Designing a nanobody against a bacterial dehydratase

A helical aspartate near the start of the chain marks this site on 4a-hydroxytetrahydrobiopterin dehydratase from Parachlamydia acanthamoebae. The binder is a 126-residue nanobody, numbered sequentially rather than by an antibody scheme. All structures and outcomes here are computed predictions, not measurements.

Target: MDSQKGIKDLAQNDLSERAVVFQPLSKDQINHLILELGPNWSIDTTFTHIEKQLSFSNYMEGVDLVNWLARQAEEHNHHPDIYLGYKKMTLLLTTHNISALSLADFILAAKIEKYLSEHFN

Starting nanobody: EVQLVESGGGLVQPGGSLRLSCAASGRTSSLYMMAWFRQAPGQEREFVAGILLSLNLPLYADSVRGRFTNSRDNSKNTLYLQMNSLRAEDTAVYYCAAKRRGSYGNWFKAEYLDYWGQGTLVTVSS

Co-folded model of the target and the binder:
């Protein structure tokens, strides 16, 4: 319950305040944020990216998510790596120009979780 | 309800320093963020610095990065803003503000902040 409150608050922010949201995070901050995202997000051992694996009941659900993600990425000028396979997807989020995780990565992850909760029971 | 009380404003010469304080009281466990905004005459209130409370994550506007530092006294629910290398363009009324968990809107726009202090005047002039 309380972990979902943090995700909902985070998802409401946009990425237009770039100097604020693209600052690198500490390991402690990253560990706190990954716990709030939930068990289906993982972090690499160097603390530079987060990853989510998804499965779909049909192929078009994955295509729909790709299209939504592409619009988010262009609007916010922050682009996840998207690997779409047959009814499966891997999402990889990182802030490439600092080679690290920033608050922006977790804001985008929270927006993805909101989309999934609204579209994929 | 949450009450915010600022202090520490004053007159200082360019290049000088001031430390602002914001004491929060009431239902402070309901807060997601505390922040400093400032308003110069004829201007809208603008975001200066803030902190996401659960993460202890400080955030800074570009205009103050490297010169201003947020910190907290967790035992007193007090937010501090250390302002160094002050410039004439930093002259403003500085407001402490806070946002409740779950309330609508982003953190950087004054219209979305739920609680406001009275303000404290900072004047930077020779």
């Amino acid at each position: 319950m309380d972990s979902q409150k943090g995700i909902k608050d985070l998802a409401q922010n946009d990425l237009s305040e770039r100097a604020v949201v693209f600052q690198p995070l500490s390991k402690d901050q990253i560990n706190h944020l990954i716990l709030e995202l939930g068990p289906n997000w993982s972090i690499d051992t160097t603390f530079t990216h987060i990853e989510k694996q998804l499965s779909f009941s049909n192929y078009m659900e994955g295509v729909d998510l790709v299209n939504w993600l592409a619009r988010q990425a262009e609007e916010h000028n922050h682009h996840p790596d998207i690997y779409l396979g047959y009814k499966k997807m891997t999402l990889l989020l990182t802030t490439h120009n600092i080679s690290a995780l920033s608050l922006a990565d977790f804001i985008l992850a929270a927006k993805i979780e909101k989309y999934l909760s609204e579209h994929f029971n | 309800e949450v009450q915010l009380v600022e202090s520490g404003g004053g007159l200082v010469q360019p290049g000088g320093s001031l430390r602002l304080s914001c004491a929060a009281s009431g239902r402070t466990s309901s807060l997601y963020m505390m922040a400093w905004f400032r308003q110069a005459p004829g201007q809208e209130r603008e975001f200066v610095a803030g902190i996401l409370l659960s993460l202890n994550l400080p955030l800074y506007a570009d205009s103050v990065r490297g010169r201003f530092t947020n910190s907290r006294d967790n035992s007193k629910n007090t937010l501090y803003l250390q302002m160094n290398s002050l410039r004439a363009e930093d002259t403003a009324v500085y407001y402490c503000a806070a946002k409740r968990r779950g309330s609508y809107g982003n953190w950087f726009k004054a219209e979305y902040l739920d609680y406001w202090g009275q303000g404290t005047l900072v004047t930077v002039s020779s």

Each round mutates the baseline, the best design so far, and is judged against it.

1. Q: The binder's CDR1 Tyr32 rests on target Asp9, while in CDR3 Tyr104 grazes target Gln12 and Phe108 lies against target Glu17, Val20 and Val21. What does Y32N/Y104F/F108T do? A: It is strongly disfavored by the calculation, and the baseline stays. No reliable pose emerges. Trading two packed rings for small polar groups may be costly, but no single mutation can be blamed.

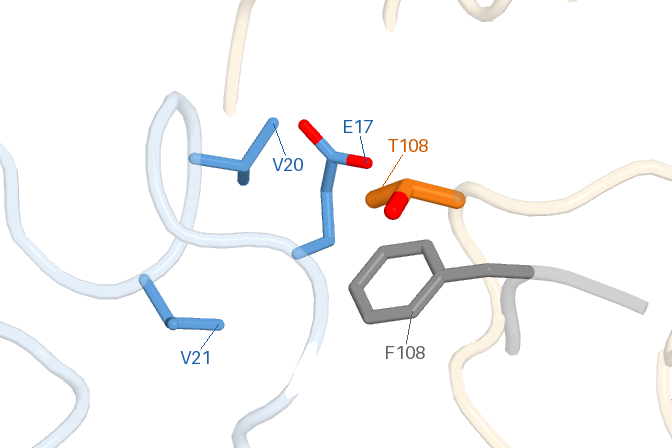
F108T beside target Glu17, Val20 and Val21, with the old side chain gray, the new one orange and target residues blue. Dashes in these pictures mark polar contacts in a single prediction; the text counts only contacts that most of the models share.

2. Q: How does F108Y fare, adding a hydroxyl to the ring that meets target Glu17, Val20 and Val21? A: It is predicted to destabilize the complex and is dropped. Tyr108 hydrogen-bonds to the side chain and backbone of target Asp14 and still meets Glu17, but leaves both valines. The polar bonds apparently fail to repay the lost hydrophobic packing.

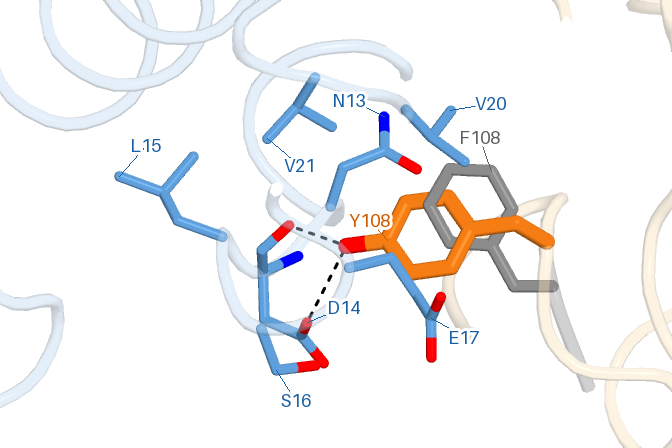
F108Y with target Asn13, Asp14, Glu17, Val20 and Val21.

3. Q: The binder's CDR2 Ser54 only brushes target His32 and Glu36. What follows from S54T? A: The prediction is essentially unchanged, so the baseline stands. Threonine skims the same residues, suggesting that its extra methyl finds little to pack against.

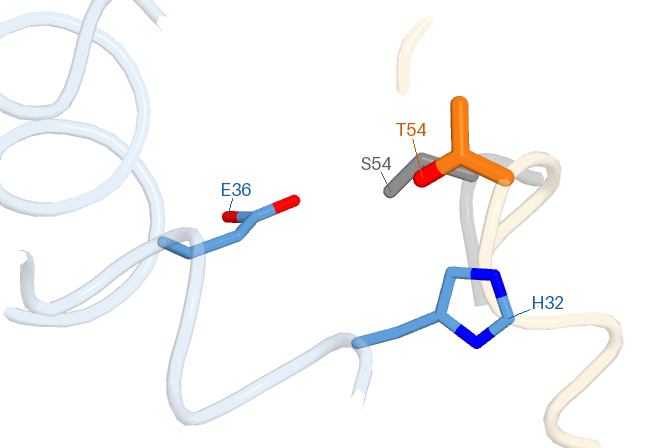
S54T near target His32 and Glu36.

4. Q: Next door, binder Leu55 sits against His32 and Leu33 on a target helix. What is the effect of L55Y? A: It is predicted to stabilize the complex and becomes the baseline. Tyr55 keeps both contacts and reaches target Glu36, probably because the longer ring covers more of the helix. CDR3 adjusts too: binder Trp107 trades hydrogen bonds with target Asn13 for one to the Asp9 backbone and packs against target Ile107.

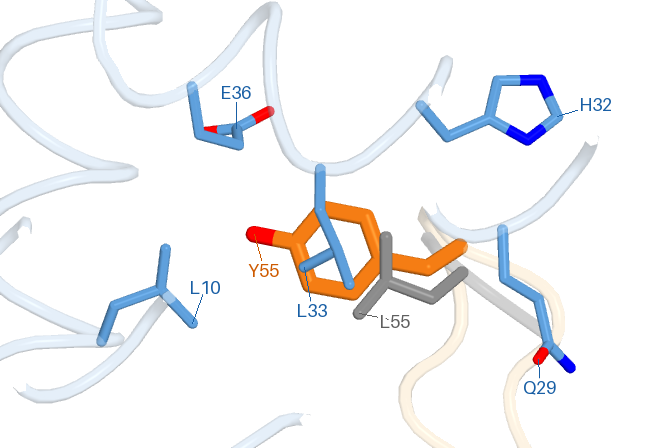
L55Y with target Gln29, His32, Leu33 and Glu36.

5. Q: In CDR3, binder Gly102 hydrogen-bonds through its backbone to target Asp9. How does G102S compare? A: The variant is less likely to bind, by the model, and is set aside. Ser102 keeps that bond and binder Arg101 gains a salt bridge to Asp9, but binder Ser103 and Gly105 lose their backbone bonds to target Gln12. Even a small side chain may disturb a loop shape that glycine permits.

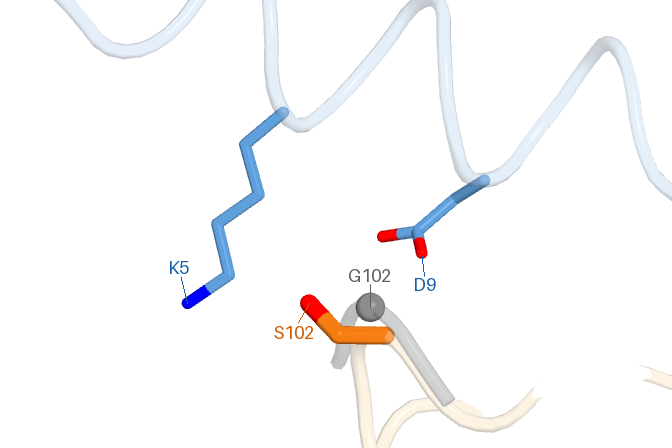
G102S beside target Lys5 and Asp9.

6. Q: Binder Tyr32 lies on target Asp9, CDR2 Leu57 nestles among target Leu25, Gln29 and Leu103, and Tyr104 grazes target Gln12. What comes of Y32F/L57I/Y104G? A: A predicted gain, and all three carry forward. Phe32 and Ile57 keep their predecessors' partners, while Gly104 lightly touches target Lys8 and Asp9. Target Glu36 gains a hydrogen bond from binder Tyr55 and a salt bridge from Arg101, and the binder's Asn56 backbone bonds to target Gln29. The nanobody may seat better against that helix, though the credit cannot be divided.

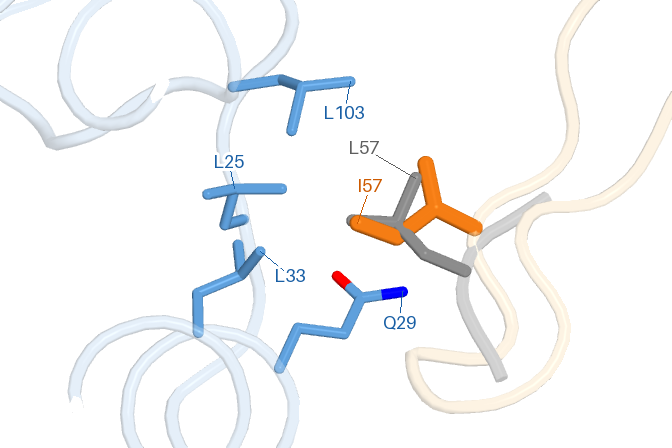
L57I among target Leu25, Gln29, Leu33 and Leu103.

7. Q: Binder Tyr55 now covers target His32, Leu33 and Glu36 and hydrogen-bonds to the last. What happens with Y55S? A: The calculation disfavors it, so tyrosine stays. Ser55 retains only Leu33, and the binder's Asn56 loses its bond to target Gln29, although Ser54 picks one up with Glu36. Together with the leucine comparison, this suggests that reach along the helix matters more than a hydroxyl alone.

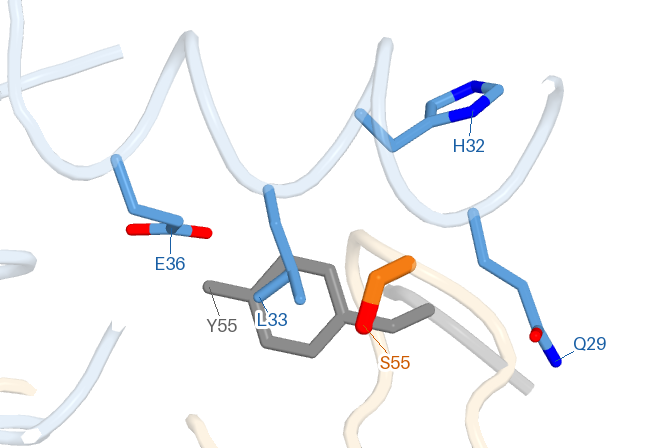
Y55S with target Gln29, His32, Leu33 and Glu36.

8. Q: Binder Phe32 packs against target Asp9, CDR2 Leu52 meets target Leu103, and the Gly102 backbone bonds to target Lys8 and Asp9. How does F32H/L52H/G102A fare? A: It is far less likely to bind, by the model, and is discarded. The nanobody cannot be placed with confidence. Making two nonpolar contacts polar could be responsible, as could losing the glycine; this round cannot separate them.

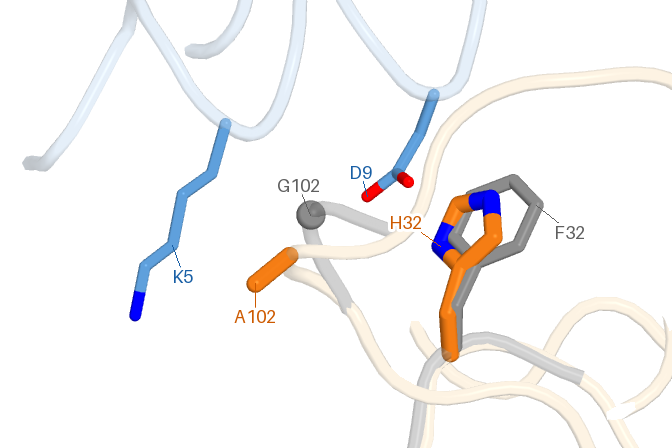
G102A and F32H near target Lys5 and Asp9, with the variant laid onto the earlier design's pose.

9. Q: In the present baseline, binder Phe108 makes no consistent contact with the target. What does F108M do? A: The calculation is about neutral, and phenylalanine is kept. Met108 packs against target Glu17 and Val20, while binder Arg101 loses its salt bridge and Ile57 leaves target Leu103. A flexible nonpolar chain seems acceptable here, with gains and losses perhaps cancelling.

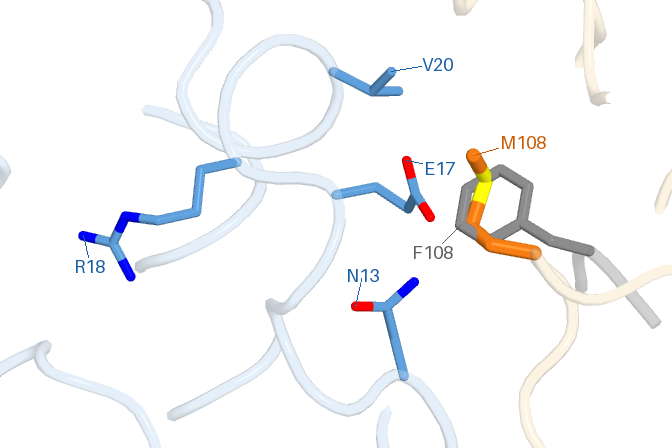
F108M with target Asn13, Glu17, Arg18 and Val20.

10. Q: The binder's CDR3 Asn106 lies at the fringe of target Gln12 and Asp14. What is the result of N106D? A: A large predicted loss, leaving the baseline in place. Asp106 barely reaches target Asn13 and Asp14, and the salt bridge from binder Arg101 to target Glu36 disappears. The likely cause is repulsion, since the new negative charge sits near target Asp14 and Glu17.

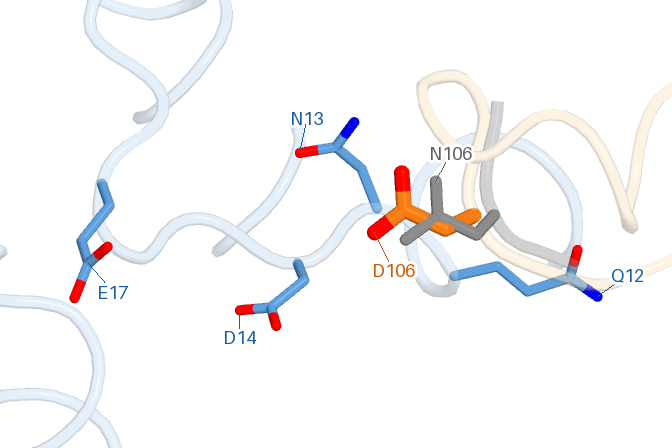
N106D near target Gln12, Asn13, Asp14 and Glu17.

11. Q: Binder Gly105 makes only glancing contact with target Gln12. How does G105D compare? A: It is predicted to destabilize the complex greatly and is not kept. Asp105 touches Gln12 just as lightly, so the contacts do not explain the result. The loop may need glycine's flexibility, or the charge may suit this acidic region poorly.

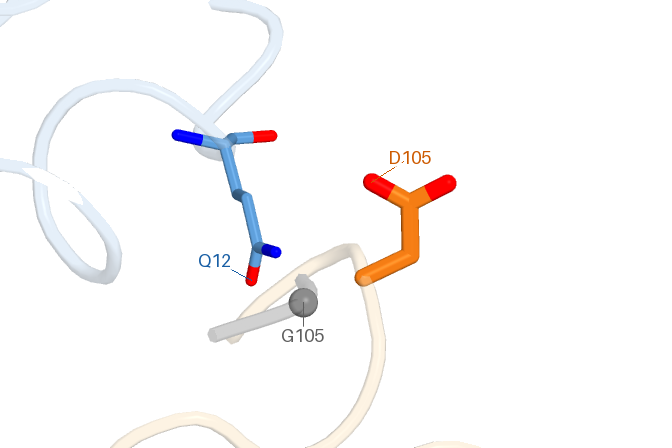
G105D beside target Gln12.

12. Q: Binder Phe32 meets target Asp9, Leu52 meets target Leu103, and Ile57 lies among target Leu25, Gln29 and Leu103. What follows from F32G/L52I/I57L? A: The calculation heavily disfavors it, and the baseline holds. Gly32 and Ile52 make no lasting contact, and the binder's Tyr55, Asn56 and Trp107 lose hydrogen bonds. Leu57 keeps the same partners and served in earlier baselines, so the other two mutations are likelier causes, though neither is isolated.

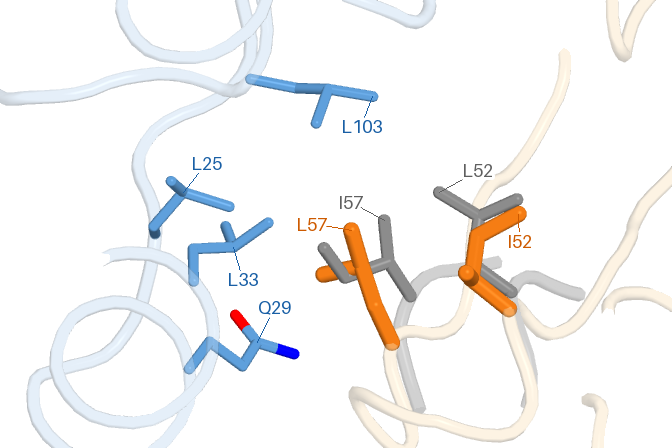
I57L and L52I with target Leu25, Gln29, Leu33 and Leu103.

13. Q: What does F32L do on its own, where the binder's ring rests on target Asp9? A: It is favored by the calculation and becomes the baseline. Leu32 still packs against Asp9. New hydrogen bonds join the backbones of binder Gly104 and Gly105 to target Asp9 and Gln12 respectively, and framework Asp62 to the target's Ala19 backbone. A smaller nonpolar side chain may preserve the contact while letting CDR3 settle closer.

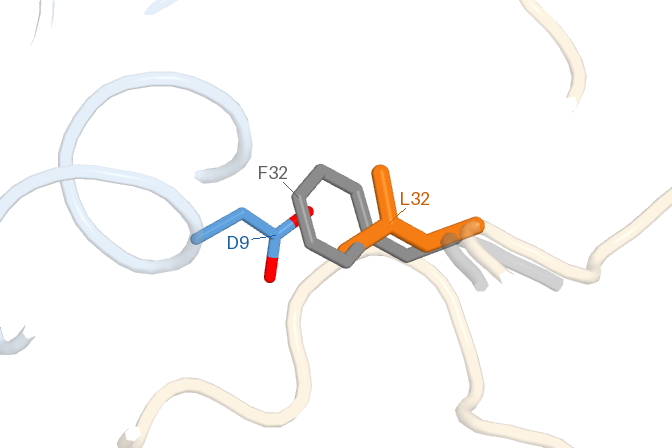
F32L against target Asp9.

14. Q: Binder Gly102 bonds through its backbone to target Lys8 and Asp9. What is the effect of G102K? A: The model finds binding much less likely, so glycine remains. Lys102 loses those bonds and only skims target Lys5, Asp9 and Gln12, while binder Arg101 loses its salt bridge. As with serine, a side chain seems to disrupt the loop's fit, and a positive charge near Asp9 does not compensate.

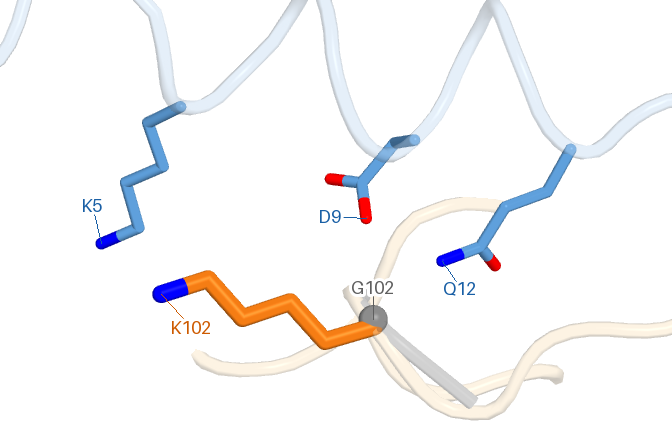
G102K with target Lys5, Asp9 and Gln12, with the old binder laid onto the new pose.

15. Q: In the binder's CDR3, Arg100 grazes target Asp9, Arg101 forms a salt bridge with target Glu36, and the Ser103 backbone bonds to Asp9. What comes of R100I/R101W/S103L? A: A steep predicted loss, and none is adopted. Trp101 packs against target Met1, Lys5, Gly6 and Asp9, but Ile100 has no stable contact and Leu103 of the binder merely brushes target Lys8 and Asp9. The added packing probably cannot replace the lost charges and hydrogen bonding, though individual effects are unknown.

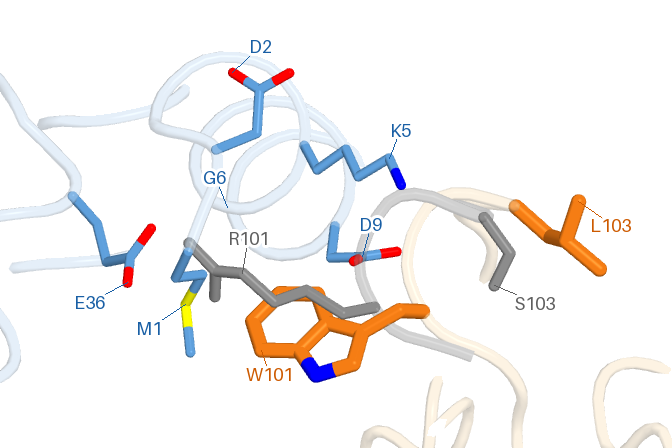
R101W and S103L with target Met1, Lys5, Gly6, Asp9 and Glu36.

The best design comes from round 13 and carries Y32L/L55Y/L57I/Y104G. It has a confidently modelled interface and is predicted to be far more likely to bind than the starting nanobody.

Final nanobody: EVQLVESGGGLVQPGGSLRLSCAASGRTSSLLMMAWFRQAPGQEREFVAGILLSYNIPLYADSVRGRFTNSRDNSKNTLYLQMNSLRAEDTAVYYCAAKRRGSGGNWFKAEYLDYWGQGTLVTVSS

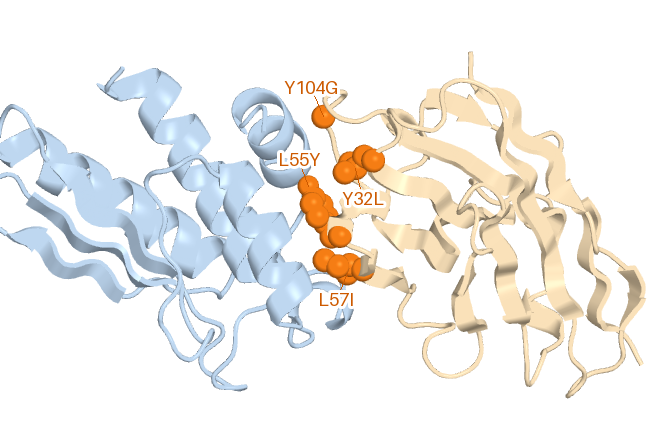
The whole final complex, with the target pale blue, the binder pale orange and side chains that differ from the start as orange spheres.

The predictions favor a glycine-rich CDR3 whose backbone, from 102 to 105, hydrogen-bonds to target Lys8, Asp9 and Gln12, with a compact leucine at binder position 32 against Asp9. On the helix bearing target His32, Leu33 and Glu36, they favor tyrosine at binder 55, and the best design adds a salt bridge from Arg101.

Nonpolar side chains carry much of the rest. Binder Leu52, Ile57 and Trp107 gather around target Leu103, while Leu59 and Phe108 meet target Val20, with methionine about equally suitable at 108. The calculations argue against replacing the binder's Gly102, placing aspartate at 105 or 106, shrinking 55 to serine, or putting tyrosine at 108.